# Fitting a nanobody to a DUF4189 protein

A valine on one strand of the target offers a binder both a greasy side chain to lean on and a backbone to hydrogen-bond with. It belongs to a DUF4189 domain-containing protein from Xanthomonas campestris, and the binder is a 115-residue nanobody.

Target: MGNIQCIPDEPVAGSSESEPTKPLPDGEWIKTWGAIARASDNSVGATSGKPTKKDAEEEALRQCSTGGGINCKVELAYQNQCVSLANSIGGSGSGGIATGGSVREAEERALSKCSGGNKSGCEIVYSKCSLPEFNKF

Starting nanobody: QVQLVESGGALVQPGGSLRLSCAASGFTFEPFAMRWYRQAPGKEREWVAGMAVSSGRTSYEDSVKGRFTISRDDARNTVYLQMNSLKPEDTAVYYCNVFSAGNYWGQGTQVTVSS

The predicted pose of the binder on its target:
Amino acid sequence: MGNIQCIPDEPVAGSSESEPTKPLPDGEWIKTWGAIARASDNSVGATSGKPTKKDAEEEALRQCSTGGGINCKVELAYQNQCVSLANSIGGSGSGGIATGGSVREAEERALSKCSGGNKSGCEIVYSKCSLPEFNKF
Amino acid sequence: QVQLVESGGALVQPGGSLRLSCAASGFTFEPFAMRWYRQAPGKEREWVAGMAVSSGRTSYEDSVKGRFTISRDDARNTVYLQMNSLKPEDTAVYYCNVFSAGNYWGQGTQVTVSS
Repeated sequence: MGNIQCIPDEPVAGSSESEPTKPLPDGEWIKTWGAIARASDNSVGATSGKPTKKDAEEEALRQCSTGGGINCKVELAYQNQCVSLANSIGGSGSGGIATGGSVREAEERALSKCSGGNKSGCEIVYSKCSLPEFNKF
Repeated sequence: QVQLVESGGALVQPGGSLRLSCAASGFTFEPFAMRWYRQAPGKEREWVAGMAVSSGRTSYEDSVKGRFTISRDDARNTVYLQMNSLKPEDTAVYYCNVFSAGNYWGQGTQVTVSS
């Protein structure tokens, strides 16, 4: 009354099916941070995809000051969303910074916030997302 | 050091076309935006077109929409302005601008649209 039970290893042949396998950890989701820093002269530093809020803030400040920015301060740190920065065309108004669940949402909101009141009077200069990343073991 | 070099400006008849180039080098960080401005005689410099580097989003001044196209060659860090259906009011010095933590400007290239 002995049965030999073999589970064949099947190559994929004309159909795209995988055999059930034992669940194994093959990675983890890691949340990432972005930040924007701005100087009094409107120089900007920006980063995304950083492992901690502090890493993102420090890198944004470093970019802002390395580019010659004076009195760089973190304007925004963000996680699990997208950011966009709009500048006023012609230079007379302040820009807009906004977040959203997508680049499109963030850009629309940033343009709405941009001074000068008219979306055609503003330009998008930066858009990025800091979303969770799958990190394989 | 940062350098921006424009080229492609010329004298052209109305309805003609030109392609401007701006070669960018010497940046510590990838630029945020690349832009074209122009300055006609006796006027303030005005924004013409821009591109956000991170997303590729483009935008244009109303008077050039449908006639001008900004584009970028990532491999050569070069931005272009394709100008079609040129009009006498497009006559100006065209400047390349790069926004990368600050603003950087080229020397300009002259475009003259005249019969």

That valine is target Val44, with residues numbered sequentially along each chain rather than by an antibody scheme. Of the nanobody's binding loops, CDR1 and CDR3 meet this valine, while CDR2 lies against the target strand running from Glu123 to Lys128. Nothing here is measured in a lab: structures and outcomes alike are computed. Each mutant is built on, and compared with, the parent sequence, meaning the best design so far.

## Mutant 1

Problem: Does predicted binding get worse or better with p.Phe29Trp + p.Arg57His?

Solution: Far better, most likely, and this becomes the parent sequence. In CDR1, Trp29 keeps target Gln63 and Thr66 but leaves Arg62. In CDR2, His57 trades a salt bridge to target Glu107 for packing, while binder Ser55 gains a hydrogen bond to that glutamate. Either replacement could be responsible.

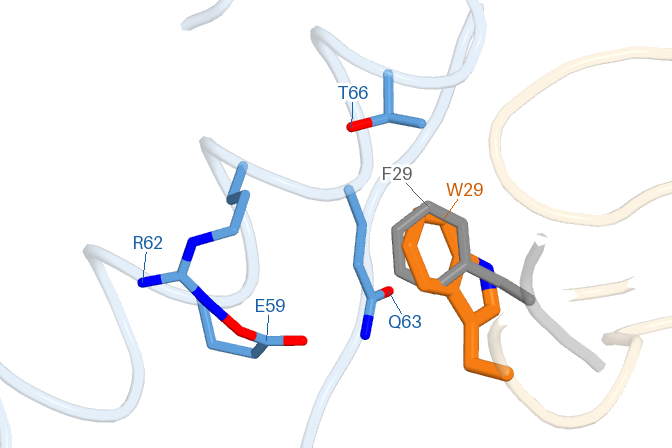
The p.Phe29Trp replacement, old side chain gray and new one orange, with target Glu59, Arg62, Gln63 and Thr66 in blue. Only one of the repeated predictions is pictured each time, with dashes for its possible hydrogen bonds; the text goes by what most predictions agree on, which may be fewer bonds.

## Mutant 2

Problem: In which direction does p.Phe32Leu + p.Ser59Asn push predicted binding?

Solution: Sharply downward. In CDR1, Leu32 still reaches target Val44 and Tyr126 but loses Gly45 and Ala46, perhaps because a flat ring covers such small residues better. New contacts from CDR2's Asn59 to target Glu123 and the Ile124 backbone do not rescue the pair.

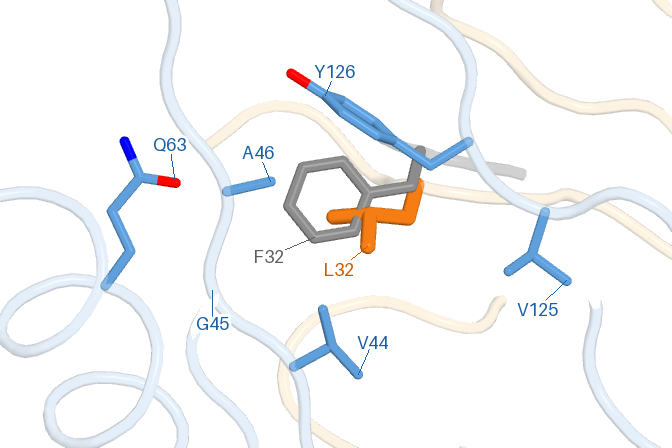
The p.Phe32Leu replacement with target Val44, Gly45, Ala46 and Tyr126.

## Mutant 3

Problem: With p.Trp29Tyr + p.Glu30Trp, does the binder become less sticky toward the target?

Solution: Yes, it is predicted to be less sticky. Tyr29 keeps its packing and adds a hydrogen bond to target Arg62, but neighboring Trp30 finds no lasting partner, and binder Ser54 leaves target Lys128. Swapping a charge for an idle hydrophobic ring may be part of the cost.

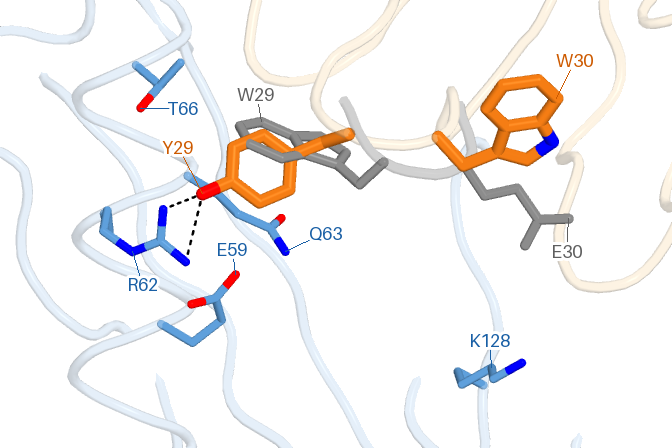
The p.Trp29Tyr + p.Glu30Trp replacements with target Arg62, Gln63, Thr66 and Lys128.

## Mutant 4

Problem: Does p.Ser59Leu + p.Ala101Tyr affect how the nanobody binds?

Solution: It seems to: predicted binding weakens greatly. In the parent sequence, CDR3's Ala101 pairs its backbone with target Val44 and rests on Gln63, while binder Ser59 only grazes the target. Tyrosine may be too bulky here, but the mutant cannot be placed reliably enough to tell.

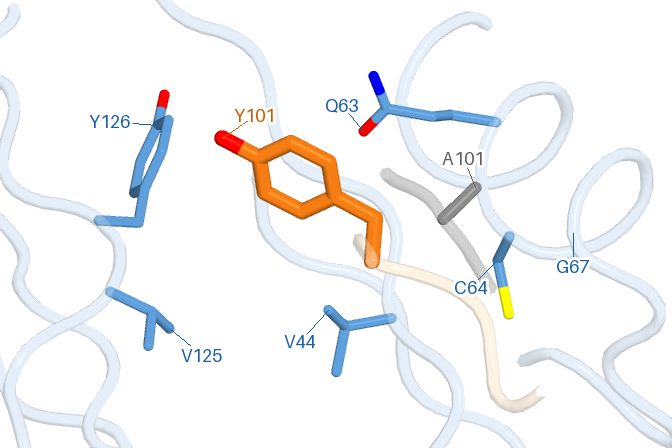
The p.Ala101Tyr replacement with target Val44, Gln63, Cys64 and Gly67.

## Mutant 5

Problem: Would p.Phe99Leu + p.Ala101Leu be worth keeping for binding purposes?

Solution: Not especially; predicted binding barely changes, and the parent sequence stays. Both CDR3 positions lose target Val44, although Leu99 keeps target Val125 and Leu101 lies against target Gln63 and Thr66. New packing along that helix may offset the losses.

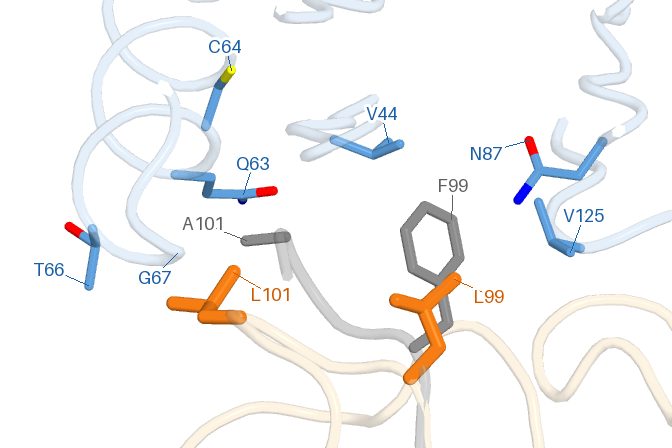
The p.Phe99Leu + p.Ala101Leu replacements with target Val44, Gln63, Thr66 and Val125.

## Mutant 6

Problem: What effect does p.Thr28Asn + p.Ser100Gly have on affinity?

Solution: Predicted affinity increases, and both replacements join the parent sequence. Neither old residue engages the target consistently. Now Asn28 brushes target Thr66, Gly100 forms a backbone hydrogen bond with target Val44, and binder Phe99 gains target Asn42 and Asn87. Glycine's flexibility may let CDR3 settle against the strand, though it is not tested alone.

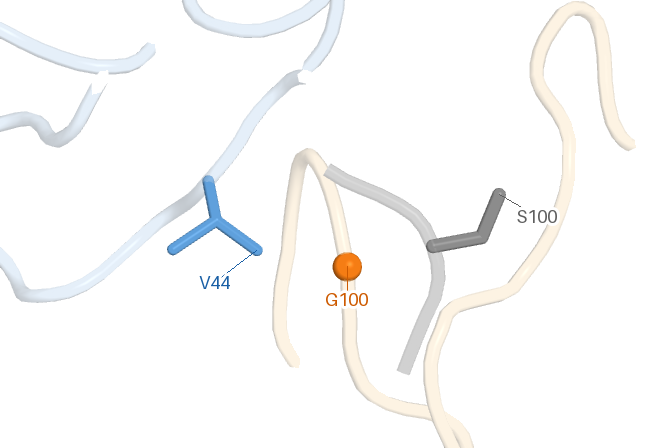
The p.Ser100Gly replacement with target Val44.

## Mutant 7

Problem: Is predicted binding worse or better with p.Phe32Leu + p.Ala52Phe?

Solution: Far worse, most likely, and the mutant's position on the target is uncertain. Binder Phe32 normally spans target Val44, Gly45, Ala46, Leu85 and Tyr126, while CDR2's Ala52 sits against target Ile124 and Val125. Shrinking the first could leave a gap, and enlarging the second could cause crowding.

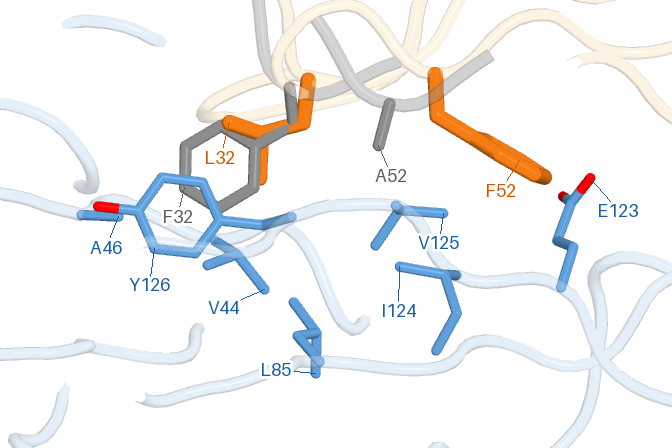
The p.Phe32Leu + p.Ala52Phe replacements with target Val44, Leu85, Ile124, Val125 and Tyr126.

## Mutant 8

Problem: Which way does p.Arg35His + p.Ala52Asn move predicted binding?

Solution: Steeply downward, with no dependable complex to inspect. In the parent sequence, Arg35 forms a salt bridge with target Glu123, which the shorter, mostly neutral histidine probably cannot reproduce. Asn52 would also bring a polar amide against the target's greasy Ile124 and Val125.

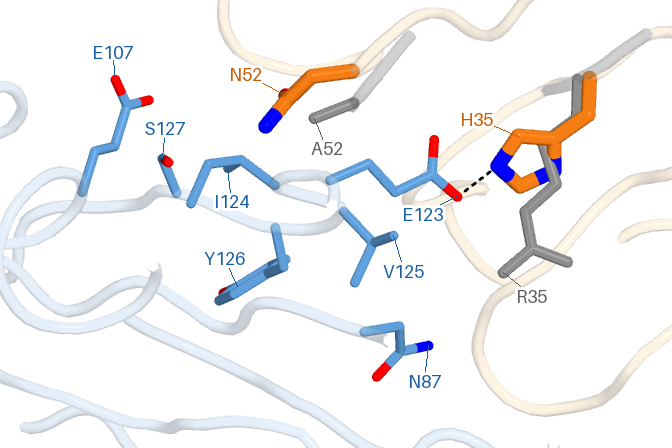
The p.Arg35His + p.Ala52Asn replacements with target Glu123, Ile124 and Val125.

## Mutant 9

Problem: Does p.Arg35Phe + p.Phe99Ala make the binder less sticky?

Solution: Yes, far less sticky in the prediction. No trustworthy arrangement emerges, but chemistry suggests two causes. Phe35 has no charge to offer target Glu123, and Ala99 lacks the ring that reaches target Asn42, Val44, Asn87 and Val125.

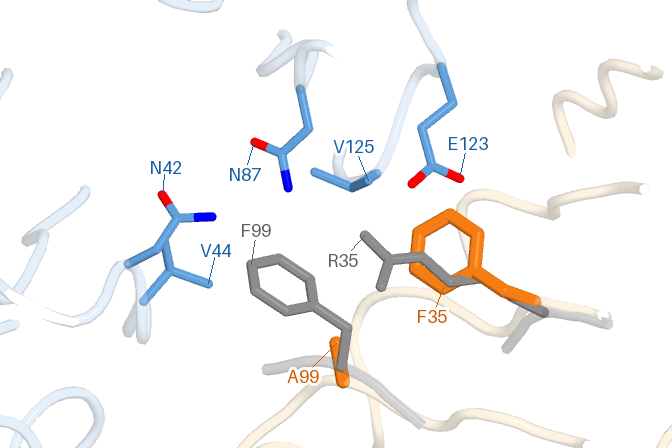
The p.Arg35Phe + p.Phe99Ala replacements, overlaid on the parent structure, with target Val44, Asn87, Glu123 and Val125.

## Mutant 10

Problem: Does p.Trp29Val + p.Ala52Tyr make a difference to binding?

Solution: It seems to: computed binding weakens severely, and the new contacts are unclear. Val29 offers target Thr66 much less surface than tryptophan does. Tyr52, like phenylalanine and asparagine before it, may overfill the space beside target Ile124 and Val125.

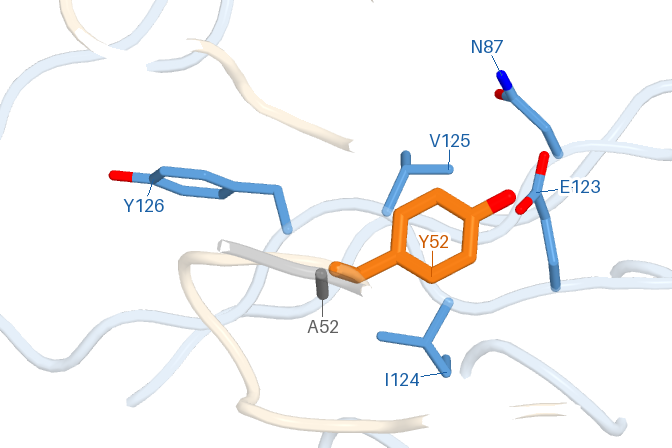
The p.Ala52Tyr replacement, overlaid on the parent structure, with target Glu123, Ile124, Val125 and Tyr126.

## Mutant 11

Problem: If p.Phe99Ile + p.Gly100Leu were adopted, would it be worth keeping?

Solution: No, predicted binding declines. Ile99 retains target Val125 but loses Asn42, Val44 and Asn87, and Leu100 gives up the backbone bond to target Val44. Unlike in mutant 5, CDR3 gains no packing in return, which may explain the difference.

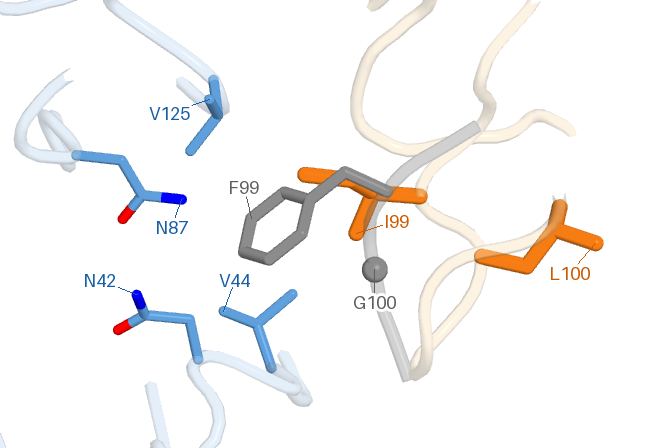
The p.Phe99Ile + p.Gly100Leu replacements with target Asn42, Val44, Asn87 and Val125.

## Mutant 12

Problem: How does p.Ala101Ile + p.Tyr104Ser affect affinity?

Solution: Predicted affinity decreases. Binder Ala101 uses its backbone to bond with target Ser43, Val44 and Gly67, whereas Ile101 merely skims Gly67. Ser104 loses tyrosine's faint touch on that same glycine. Isoleucine branches close to the backbone and may hold CDR3 away.

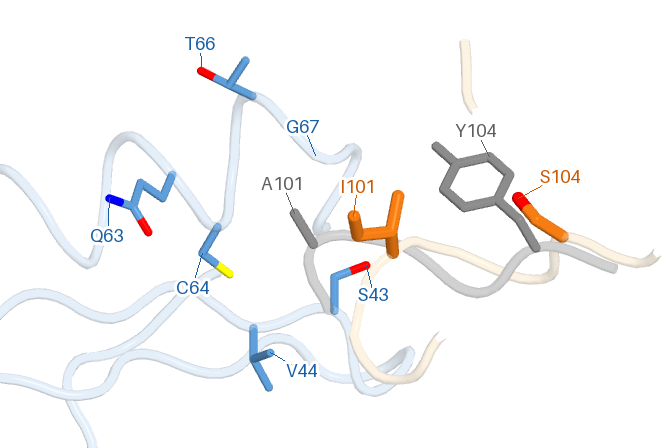
The p.Ala101Ile + p.Tyr104Ser replacements with target Ser43, Val44, Gln63 and Gly67.

## Mutant 13

Problem: Does modelled binding get worse or better with p.Phe99Pro + p.Gly100Pro?

Solution: Far worse, most likely, with no convincing fit to the target. Proline is rigid and has no backbone amide hydrogen to donate. Two in a row plausibly disrupt both the packing of binder Phe99 and CDR3's backbone pairing with target Val44.

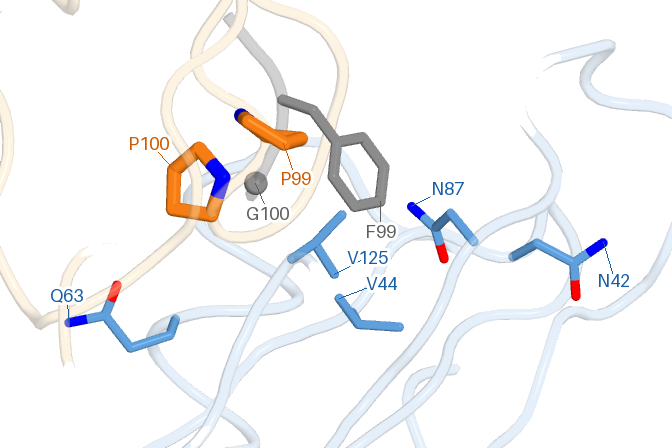
The p.Phe99Pro + p.Gly100Pro replacements with target Asn42, Val44, Asn87 and Val125.

## Mutant 14

Problem: In which direction does p.Ser59Lys + p.Ala101Met push predicted binding?

Solution: A long way downward. Binder Ser59 rests on target Glu123, so lysine might seem a natural partner, yet the mutant finds no clear placement. Methionine could disturb the backbone bonds of binder Ala101, but similarly sized leucine is tolerated in mutant 5, leaving the cause open.

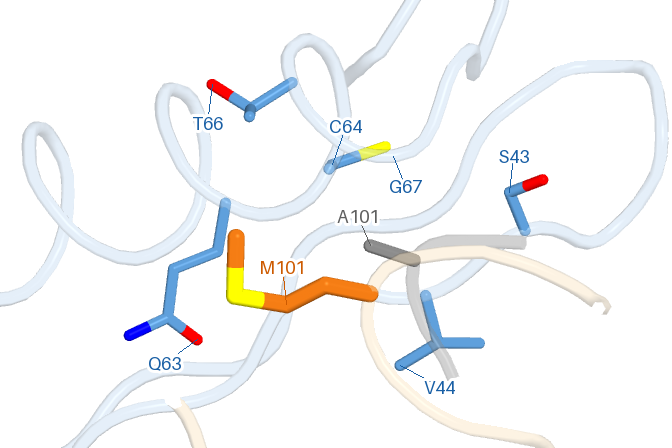
The p.Ala101Met replacement with target Ser43, Val44, Gln63 and Gly67.

## Mutant 15

Problem: With p.His57Arg + p.Ser59Asn, does the nanobody become less sticky?

Solution: Yes, it is expected to be much less sticky. Arg57 restores the salt bridge to target Glu107 and Asn59 bonds to the backbone of target Ile124, while binder Ser55 loses its bond to Glu107. Arginine may compete with that serine, but these contacts do not readily explain so large a drop.

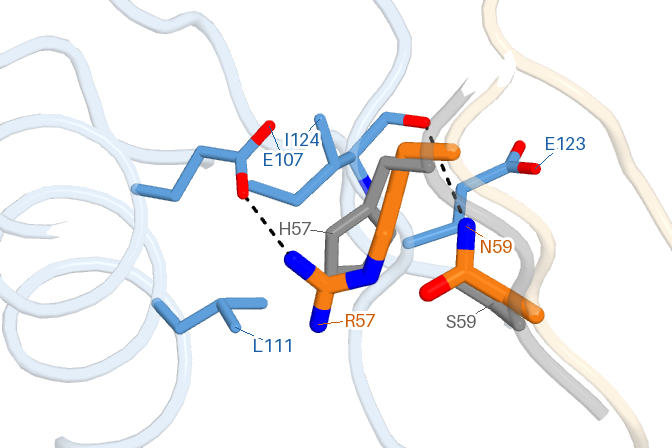
The p.His57Arg + p.Ser59Asn replacements with target Glu107, Leu111, Glu123 and Ile124.

## Mutant 16

Problem: Does p.Ser55Asn + p.Ala101Ser affect how the nanobody binds?

Solution: It seems to: predicted binding improves, and both replacements are kept. Asn55 preserves the hydrogen bond to target Glu107. Ser101 drops target Ser43, keeps Val44, and bonds to the backbones of Gln63, Cys64 and Gly67. A small hydroxyl plausibly suits the exposed carbonyls at this helix end, though Asn55 may also contribute.

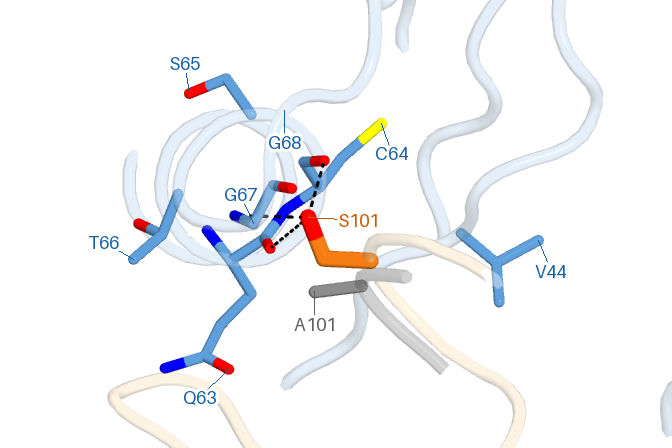
The p.Ala101Ser replacement with target Val44, Gln63, Cys64 and Gly67.

## What this target wants

The best design overall is mutant 16, which carries p.Thr28Asn + p.Phe29Trp + p.Ser55Asn + p.Arg57His + p.Ser100Gly + p.Ala101Ser and is predicted to bind far better than the start.

Final nanobody: QVQLVESGGALVQPGGSLRLSCAASGFNWEPFAMRWYRQAPGKEREWVAGMAVSNGHTSYEDSVKGRFTISRDDARNTVYLQMNSLKPEDTAVYYCNVFGSGNYWGQGTQVTVSS

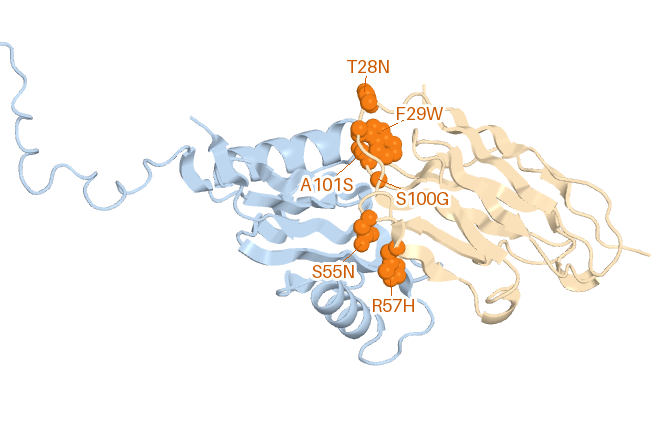
The whole final complex, target pale blue and binder pale orange, with side chains that differ from the start as orange spheres.

Because replacements come in pairs, each position's preference is an inference. The predictions favor a CDR3 that lies close to the target, with Gly100 and Ser101 pairing with the backbone of target Val44 and the serine also engaging the helix end. They favor aromatic packing nearby: binder Trp29 on target Thr66, binder Phe32 across target Val44 to Ala46, and binder Phe99 on target Val44.

Along the target's Glu123 strand, they favor positive Arg35 and framework Trp47 against the glutamate, with small residues at binder positions 52 and 59. Target Glu107 appears best served by a neutral hydrogen-bonding residue at binder position 55 and histidine at 57.

The predictions disfavor designs that enlarge binder position 52 or 59, shrink Phe32, remove the charge of Arg35 or put prolines in CDR3. Bulk at binder position 101 at best breaks even, and an added salt bridge or hydrogen bond does not guarantee better predicted binding.